Engineer: The target is a bacterial HicB family antitoxin from a type II toxin-antitoxin system.

Target sequence: MDFYTTVLRKSGDYWVALCLENGLVGQGDTKDEAIRKLKEAIESFEEELEKDSDVYSAPISIKELHEFLTVEGKEPISEEYELRAVHA

Starting minibinder: SQISEEDVESGKPFEAIVNFFLDVLEENGLDFYYDGPFPVIPFTKENAEVLFKDLSKVAKEAKKKEGETQAYADFVEAADILLKFLRDIIEKNN

Predicted starting complex, target first:
Amino acid sequence: MDFYTTVLRKSGDYWVALCLENGLVGQGDTKDEAIRKLKEAIESFEEELEKDSDVYSAPISIKELHEFLTVEGKEPISEEYELRAVHA
Amino acid sequence: SQISEEDVESGKPFEAIVNFFLDVLEENGLDFYYDGPFPVIPFTKENAEVLFKDLSKVAKEAKKKEGETQAYADFVEAADILLKFLRDIIEKNN
Repeated sequence: MDFYTTVLRKSGDYWVALCLENGLVGQGDTKDEAIRKLKEAIESFEEELEKDSDVYSAPISIKELHEFLTVEGKEPISEEYELRAVHA
Repeated sequence: SQISEEDVESGKPFEAIVNFFLDVLEENGLDFYYDGPFPVIPFTKENAEVLFKDLSKVAKEAKKKEGETQAYADFVEAADILLKFLRDIIEKNN
């Protein structure tokens, strides 16, 4: 796979990155830091998957995405969202 | 813009949709950029409106085939996720 599909949002003074293919997240003070943390989580997850074929991976659910985009299902967290390819 | 059968059957539905989004944005002269070799799509209201419209058309056609292969079923599910996200972007800016 050439890349993972990521949605980033700004959350106050920091950024949160969500991988749509597996629901993993990373956060940091900058977009780059959030993405770096996400890559670390993905690498750890993929290592676990290679060692244990019973580990299941699924795309994010609609409910999980909605929870990512809103504060308790009520209003948007941020005006700053982007979709980004992230190389694994 | 159209998504090829090869792209849907790749088994990488979010990658296929991102590539489709890039084609749609380019055709409409809308904004996106690259961070190194990797595309970045800002989810502005304008981008979201155009992407929602065009992805809706493609998802509707793919849904007719969702029972034929797992690849089409996976594509429809991924498209539904992104359509909900795009709709949320559009609505929060109204």

Analyst: All structures and binding effects here are computed estimates, untested by experiment.

Engineer: The binder's F14, in helix 2, rests against the target's T5, L20 and E21. Verdict on F14S?

Analyst: Predicted to be detrimental. No reliable pose emerges, but serine is probably too small and polar to cover the surface that the ring buries. F14 stays.

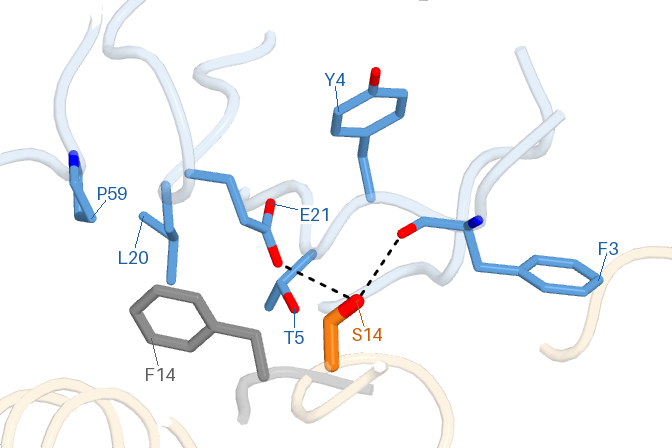
F14S near target T5, L20 and E21, with the old side chain gray, the new one orange and target residues blue. Only one of the repeated predictions is pictured each time, with dashes for its possible hydrogen bonds; the discussion ignores those that don't recur across predictions.

Engineer: In binder strand 2, F38 touches target A85 and H87. Tell me what F38R does to affinity.

Analyst: Leaves it about unchanged, by prediction. The mutant's pose is uncertain, so contacts cannot explain why arginine is tolerated. The edit is not kept.

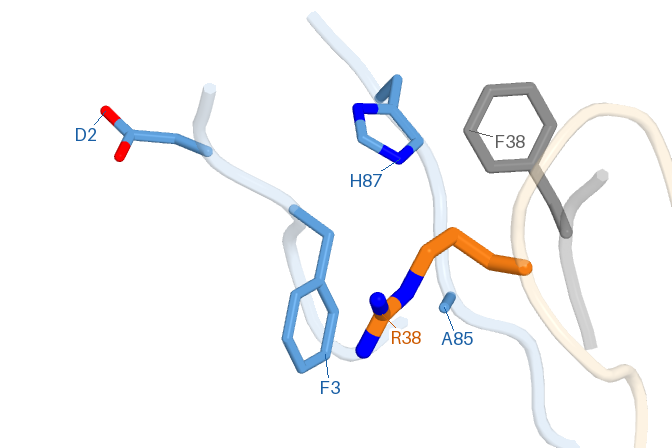
F38R with target F3, A85 and H87.

Engineer: Binder loop residue F43 makes a backbone hydrogen bond with target Y81 and lies against Y81, E82 and L83. Does F43K improve complementarity?

Analyst: No, predicted binding worsens. There is no dependable pose to inspect, though placing a charge beside Y81 and L83 is likely costly. The start remains the best design so far.

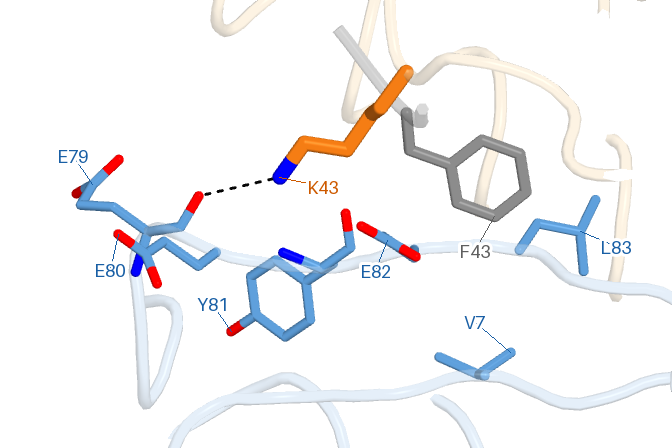
F43K beside target Y81, E82 and L83.

Engineer: With leucine replacing that same ring, is the F43L mutant going to bind the target worse?

Analyst: No, it is predicted to bind better. Leucine keeps the backbone bond and the same target neighbors. It may fit them more comfortably than a rigid ring while remaining hydrophobic. This becomes the best design so far.

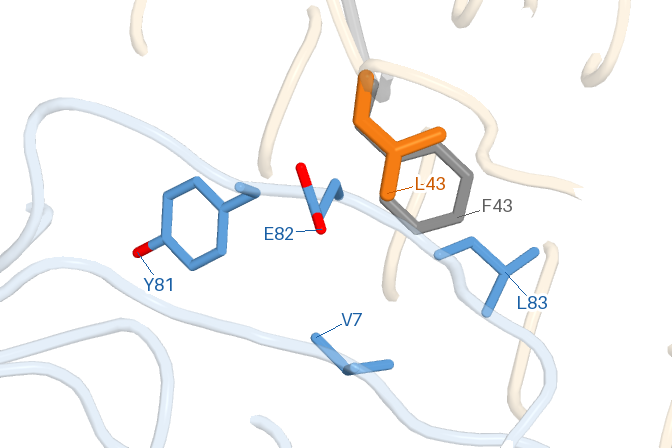
F43L with target V7, Y81, E82 and L83.

Engineer: The binder now has L43 against target Y81, E82 and L83. Verdict on L43N?

Analyst: Strongly detrimental in the predictions, with no trustworthy pose. Asparagine is close to leucine in size but polar, which suggests that this site needs hydrophobic character as well as fit. L43 stays.

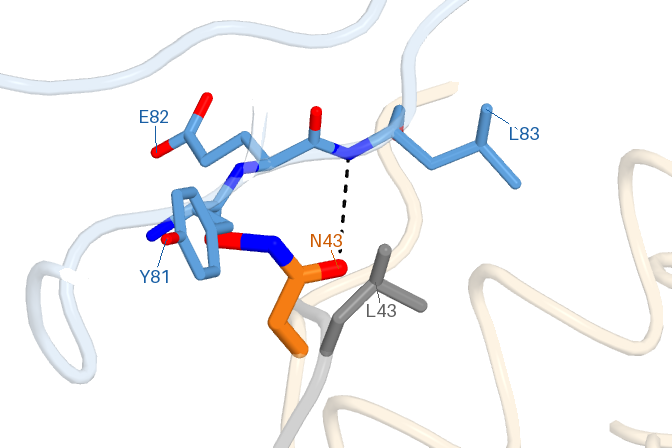
L43N beside target Y81, E82 and L83.

Engineer: E15, in binder helix 2, leans on target F3. Tell me what E15K does to affinity.

Analyst: Leaves computed affinity about where it is. Lysine still touches F3, hydrogen bonds to its backbone and forms a salt bridge with target D2. Competition from water may cancel the value of these polar contacts. E15 is retained.

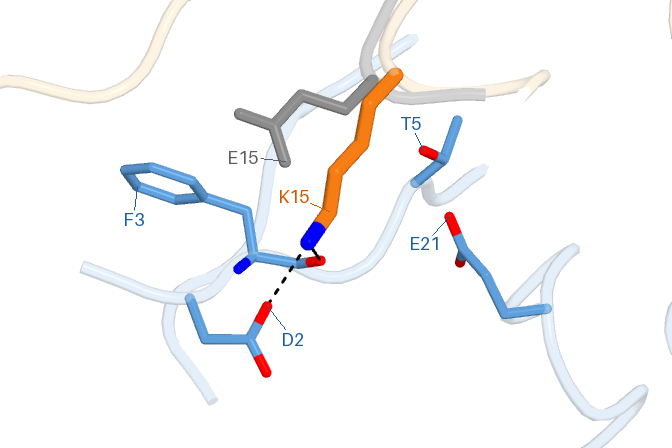
E15K with target D2 and F3.

Engineer: I89, in binder helix 4, contacts target Y81. Does I89A improve the fit?

Analyst: No, modeled binding worsens. Alanine hardly reaches Y81, and binder L43 loses contact with target E82. Isoleucine's bulk seems to support the packing in this corner, so it stays.

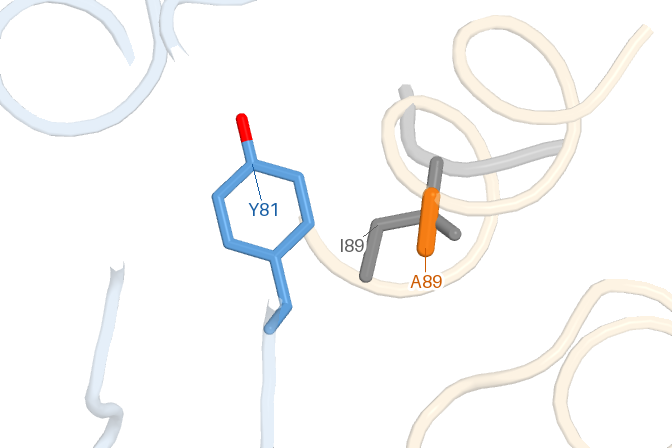
I89A next to target Y81.

Engineer: Further along that helix, K92 touches target P76 and hydrogen bonds to the backbone of target S78. Will K92Q bind worse?

Analyst: No, about equally, according to the prediction. Glutamine keeps the P76 contact and loses the hydrogen bond, so that bond probably contributes little. The edit is not carried forward.

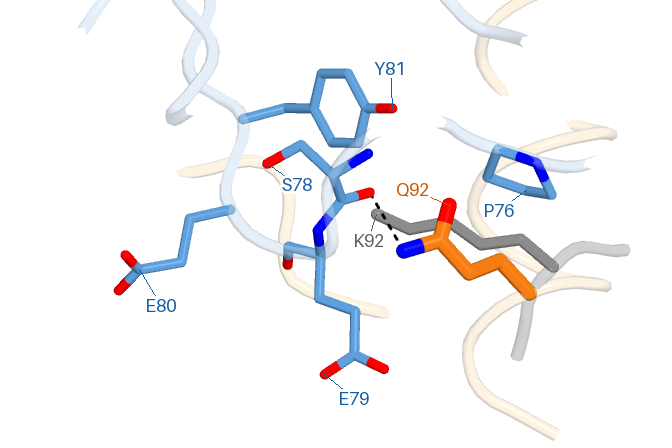
K92Q with target P76, S78 and Y81.

Engineer: Binder F85, also in helix 4, sits against target V7, L69 and Y81. Verdict on F85D?

Analyst: Predicted to be severely detrimental. The binder cannot be placed with confidence. Aspartate likely removes hydrophobic packing and brings a charge into a patch that cannot compensate for it. The edit is dropped.

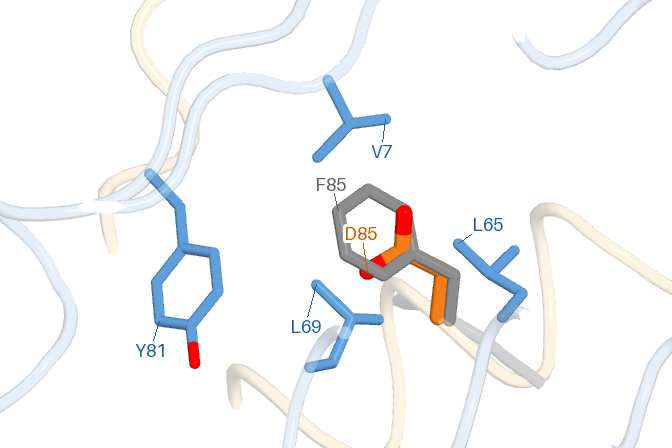
F85D among target V7, L65, L69 and Y81.

Engineer: Back at binder E15, which touches target F3, tell me what E15D does to affinity.

Analyst: Leaves it essentially unchanged in the model. The shorter aspartate only grazes target F3 and T5, suggesting that little depends on this side chain's reach. E15 remains.

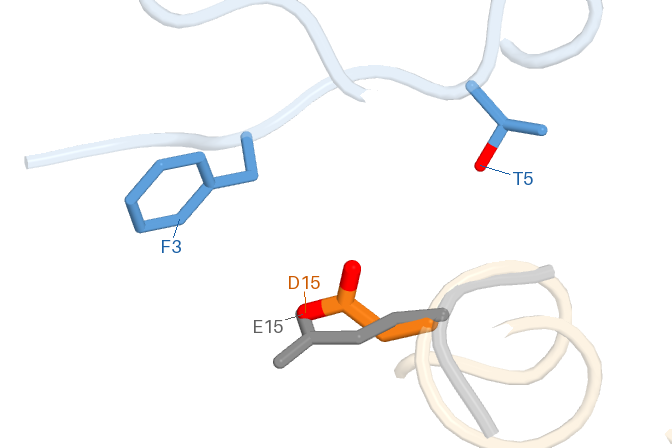
E15D near target F3 and T5.

Engineer: F85Y adds a hydroxyl to the binder ring facing target V7, L69 and Y81. Does it improve complementarity?

Analyst: No, binding is expected to worsen. Tyrosine contacts target V7, L65 and L69, while binder K84 picks up target H66 and binder K92 loses its bond to target S78. The hydroxyl may be costly to bury among nonpolar side chains. The edit is set aside.

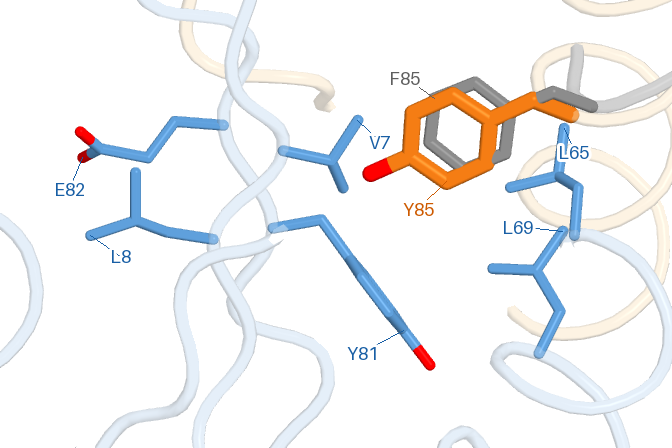
F85Y with target V7, L65, L69 and Y81.

Engineer: K84, in binder helix 4, lies against target I62. Is the K84I mutant going to bind worse?

Analyst: No, predicted binding is about equal. Isoleucine also touches I62, and lysine's hydrocarbon stem probably supplies that packing already. K84 stays.

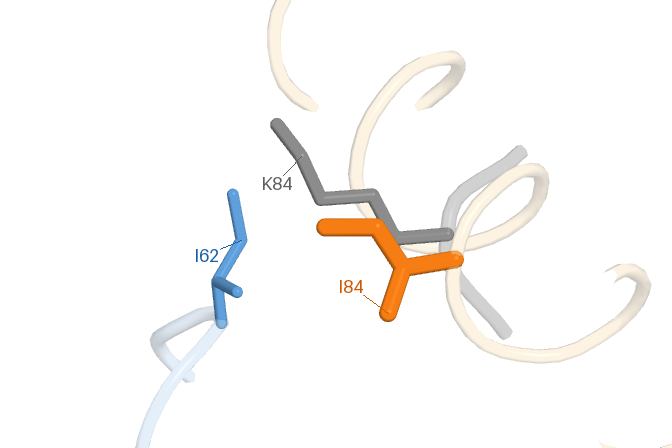
K84I beside target I62.

Engineer: On the same helix, D88 only brushes target H66 and L69. Verdict on D88F?

Analyst: Strongly beneficial, by prediction. The ring reaches target L69, T70, P76 and Y81, likely burying a largely nonpolar patch that aspartate leaves uncovered. Other contacts shift too: binder L82 gains target L20 and L83, while binder I81 loses target I62 and the bond from binder K92 to target S78 disappears. F43L+D88F is now the best design so far.

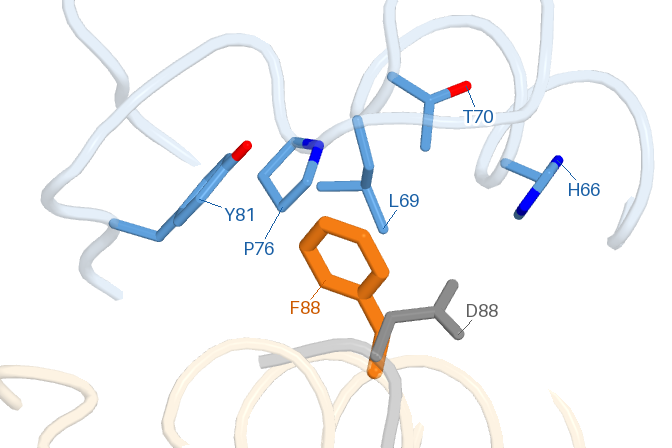
D88F with target L69, T70, P76 and Y81.

Engineer: P39, in binder strand 2, rests on target A85 and shares a backbone hydrogen bond with it. Tell me what P39S does to affinity.

Analyst: Lowers predicted affinity. Serine preserves the bond but loses the packing, and binder F38 moves from target A85 and H87 to I35 and V86. Proline's ring may both supply contact and hold the local shape. P39 is retained.

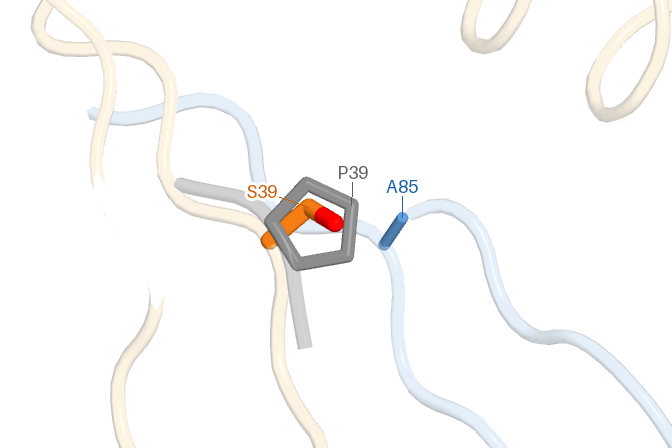
P39S next to target A85.

Engineer: Binder F14 now touches target L20, E21 and P59. Does F14I make a better match?

Analyst: No, computed binding worsens greatly. Isoleucine contacts target T5, L20 and E21 but misses P59, and binder L82 loses target L20 and L83. Together with the serine result, this suggests that the broad ring matters beyond hydrophobicity alone. F14 stays.

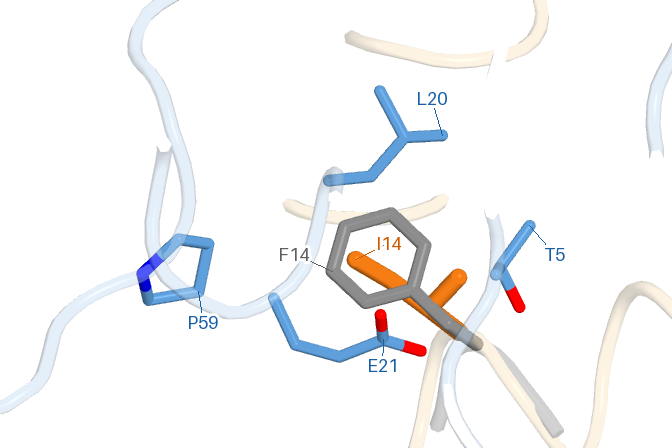
F14I among target T5, L20, E21 and P59.

Engineer: I41, in binder strand 2, meets target L83 through both packing and backbone hydrogen bonding. Is I41P going to bind worse?

Analyst: Yes, far worse in the prediction. Proline makes no lasting target contact, and the pose shifts. It lacks a backbone amide hydrogen and restricts backbone geometry, so it probably disrupts strand pairing here. I41 is kept.

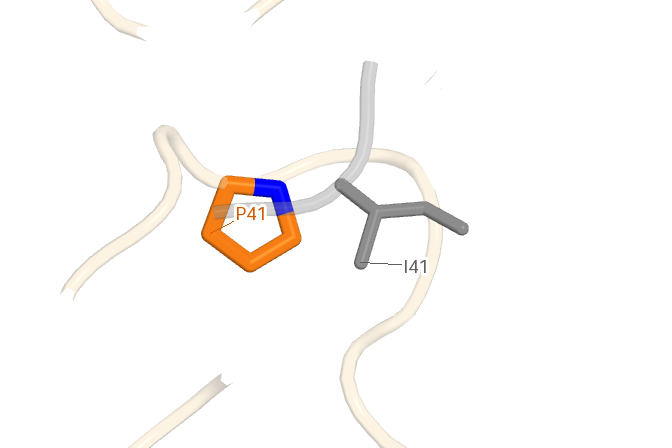
I41P, with the old binder laid onto the new pose and no target residue near enough to draw.

Engineer: E15I puts a hydrophobic residue where binder E15 meets target F3. Verdict?

Analyst: Predicted to be neutral. Isoleucine touches target F3 and Y4, and binder K12 gains a salt bridge with target D2, while binder V18 and F38 change partners. As with lysine and aspartate, the side chain's identity seems to matter little. E15 remains.

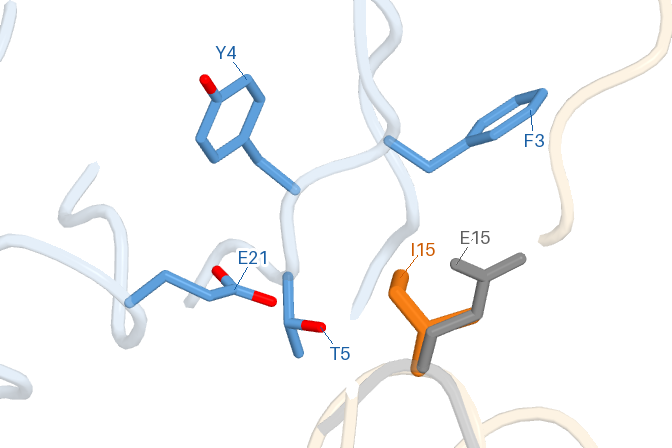
E15I with target F3, Y4 and T5.

Engineer: Binder F85 currently contacts target V7, L65 and L69. Tell me what F85L does to affinity.

Analyst: Raises it, in the model. Leucine keeps only L69, while binder I81 regains target I62. The contacts alone do not explain the gain, but a smaller, still nonpolar residue may let helix 4 settle better. The edit joins the best design so far.

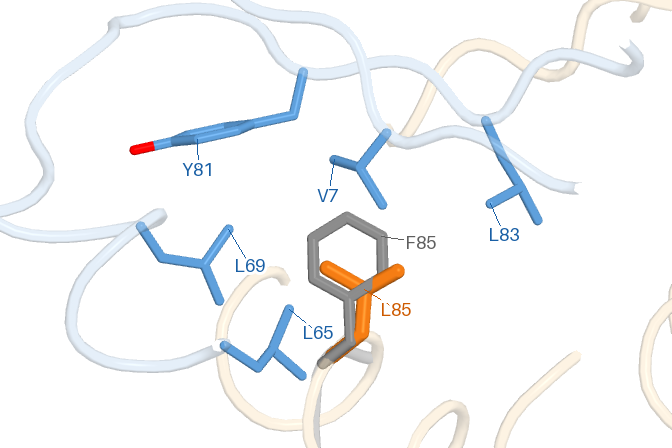
F85L near target V7, L65 and L69.

Engineer: D35, in binder strand 1, lies against target R84 and forms a salt bridge with it, but sits near the like charge of target D32. Does D35Y improve complementarity?

Analyst: No, predicted binding is about unchanged. Tyrosine hydrogen bonds to D32 and gives up R84, so relief of repulsion may simply offset the lost attraction. D35 stays.

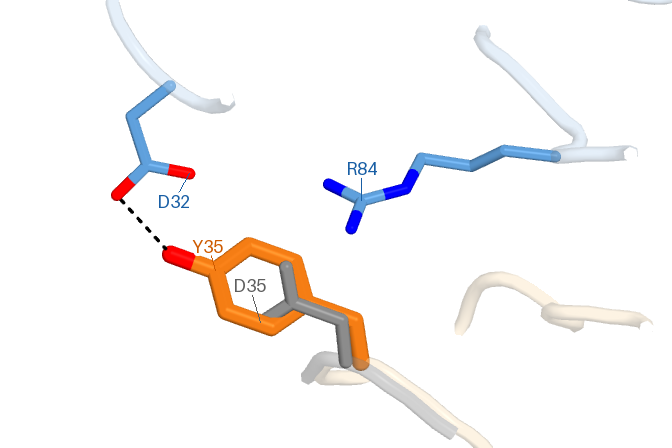
D35Y with target D32 and R84.

Engineer: Which design ranks best overall?

Analyst: F43L+F85L+D88F, which has a confidently modeled interface and is predicted to bind far better than the start.

Its sequence: SQISEEDVESGKPFEAIVNFFLDVLEENGLDFYYDGPFPVIPLTKENAEVLFKDLSKVAKEAKKKEGETQAYADFVEAADILLKLLRFIIEKNN

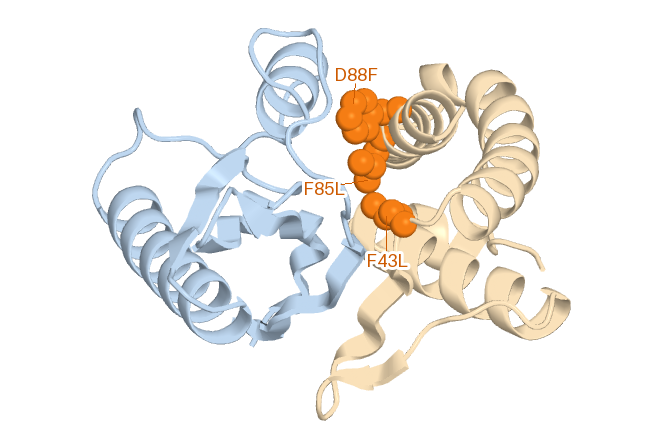
The whole final complex, with the target pale blue, the binder pale orange and side chains that differ from the start as orange spheres.

Engineer: What does this target want from a binder?

Analyst: The predictions favor backbone pairing surrounded by well-fitted hydrophobic side chains. Binder P39, I41 and L43 hydrogen bond to the backbone of target A85, L83 and Y81, respectively. Proline suits position 39 but should be avoided at 41. At 43, leucine is favored over phenylalanine, while lysine and asparagine are disfavored.

On binder helix 4, the largest predicted gain comes from phenylalanine at 88, covering target L69, T70, P76 and Y81. With that ring present, position 85 favors leucine; aspartate and tyrosine there, tried without it, both rank below phenylalanine. Position 89 favors isoleucine's bulk over alanine, and position 14 in helix 2 favors a broad aromatic ring against target L20, E21 and P59.

Binder positions 15, 35, 38, 84 and 92 tolerate the edits tried without benefiting, even when a salt bridge or hydrogen bond is added. The predictions favor preserving the strand pairing, covering the target's nonpolar patches and keeping polar groups out of them.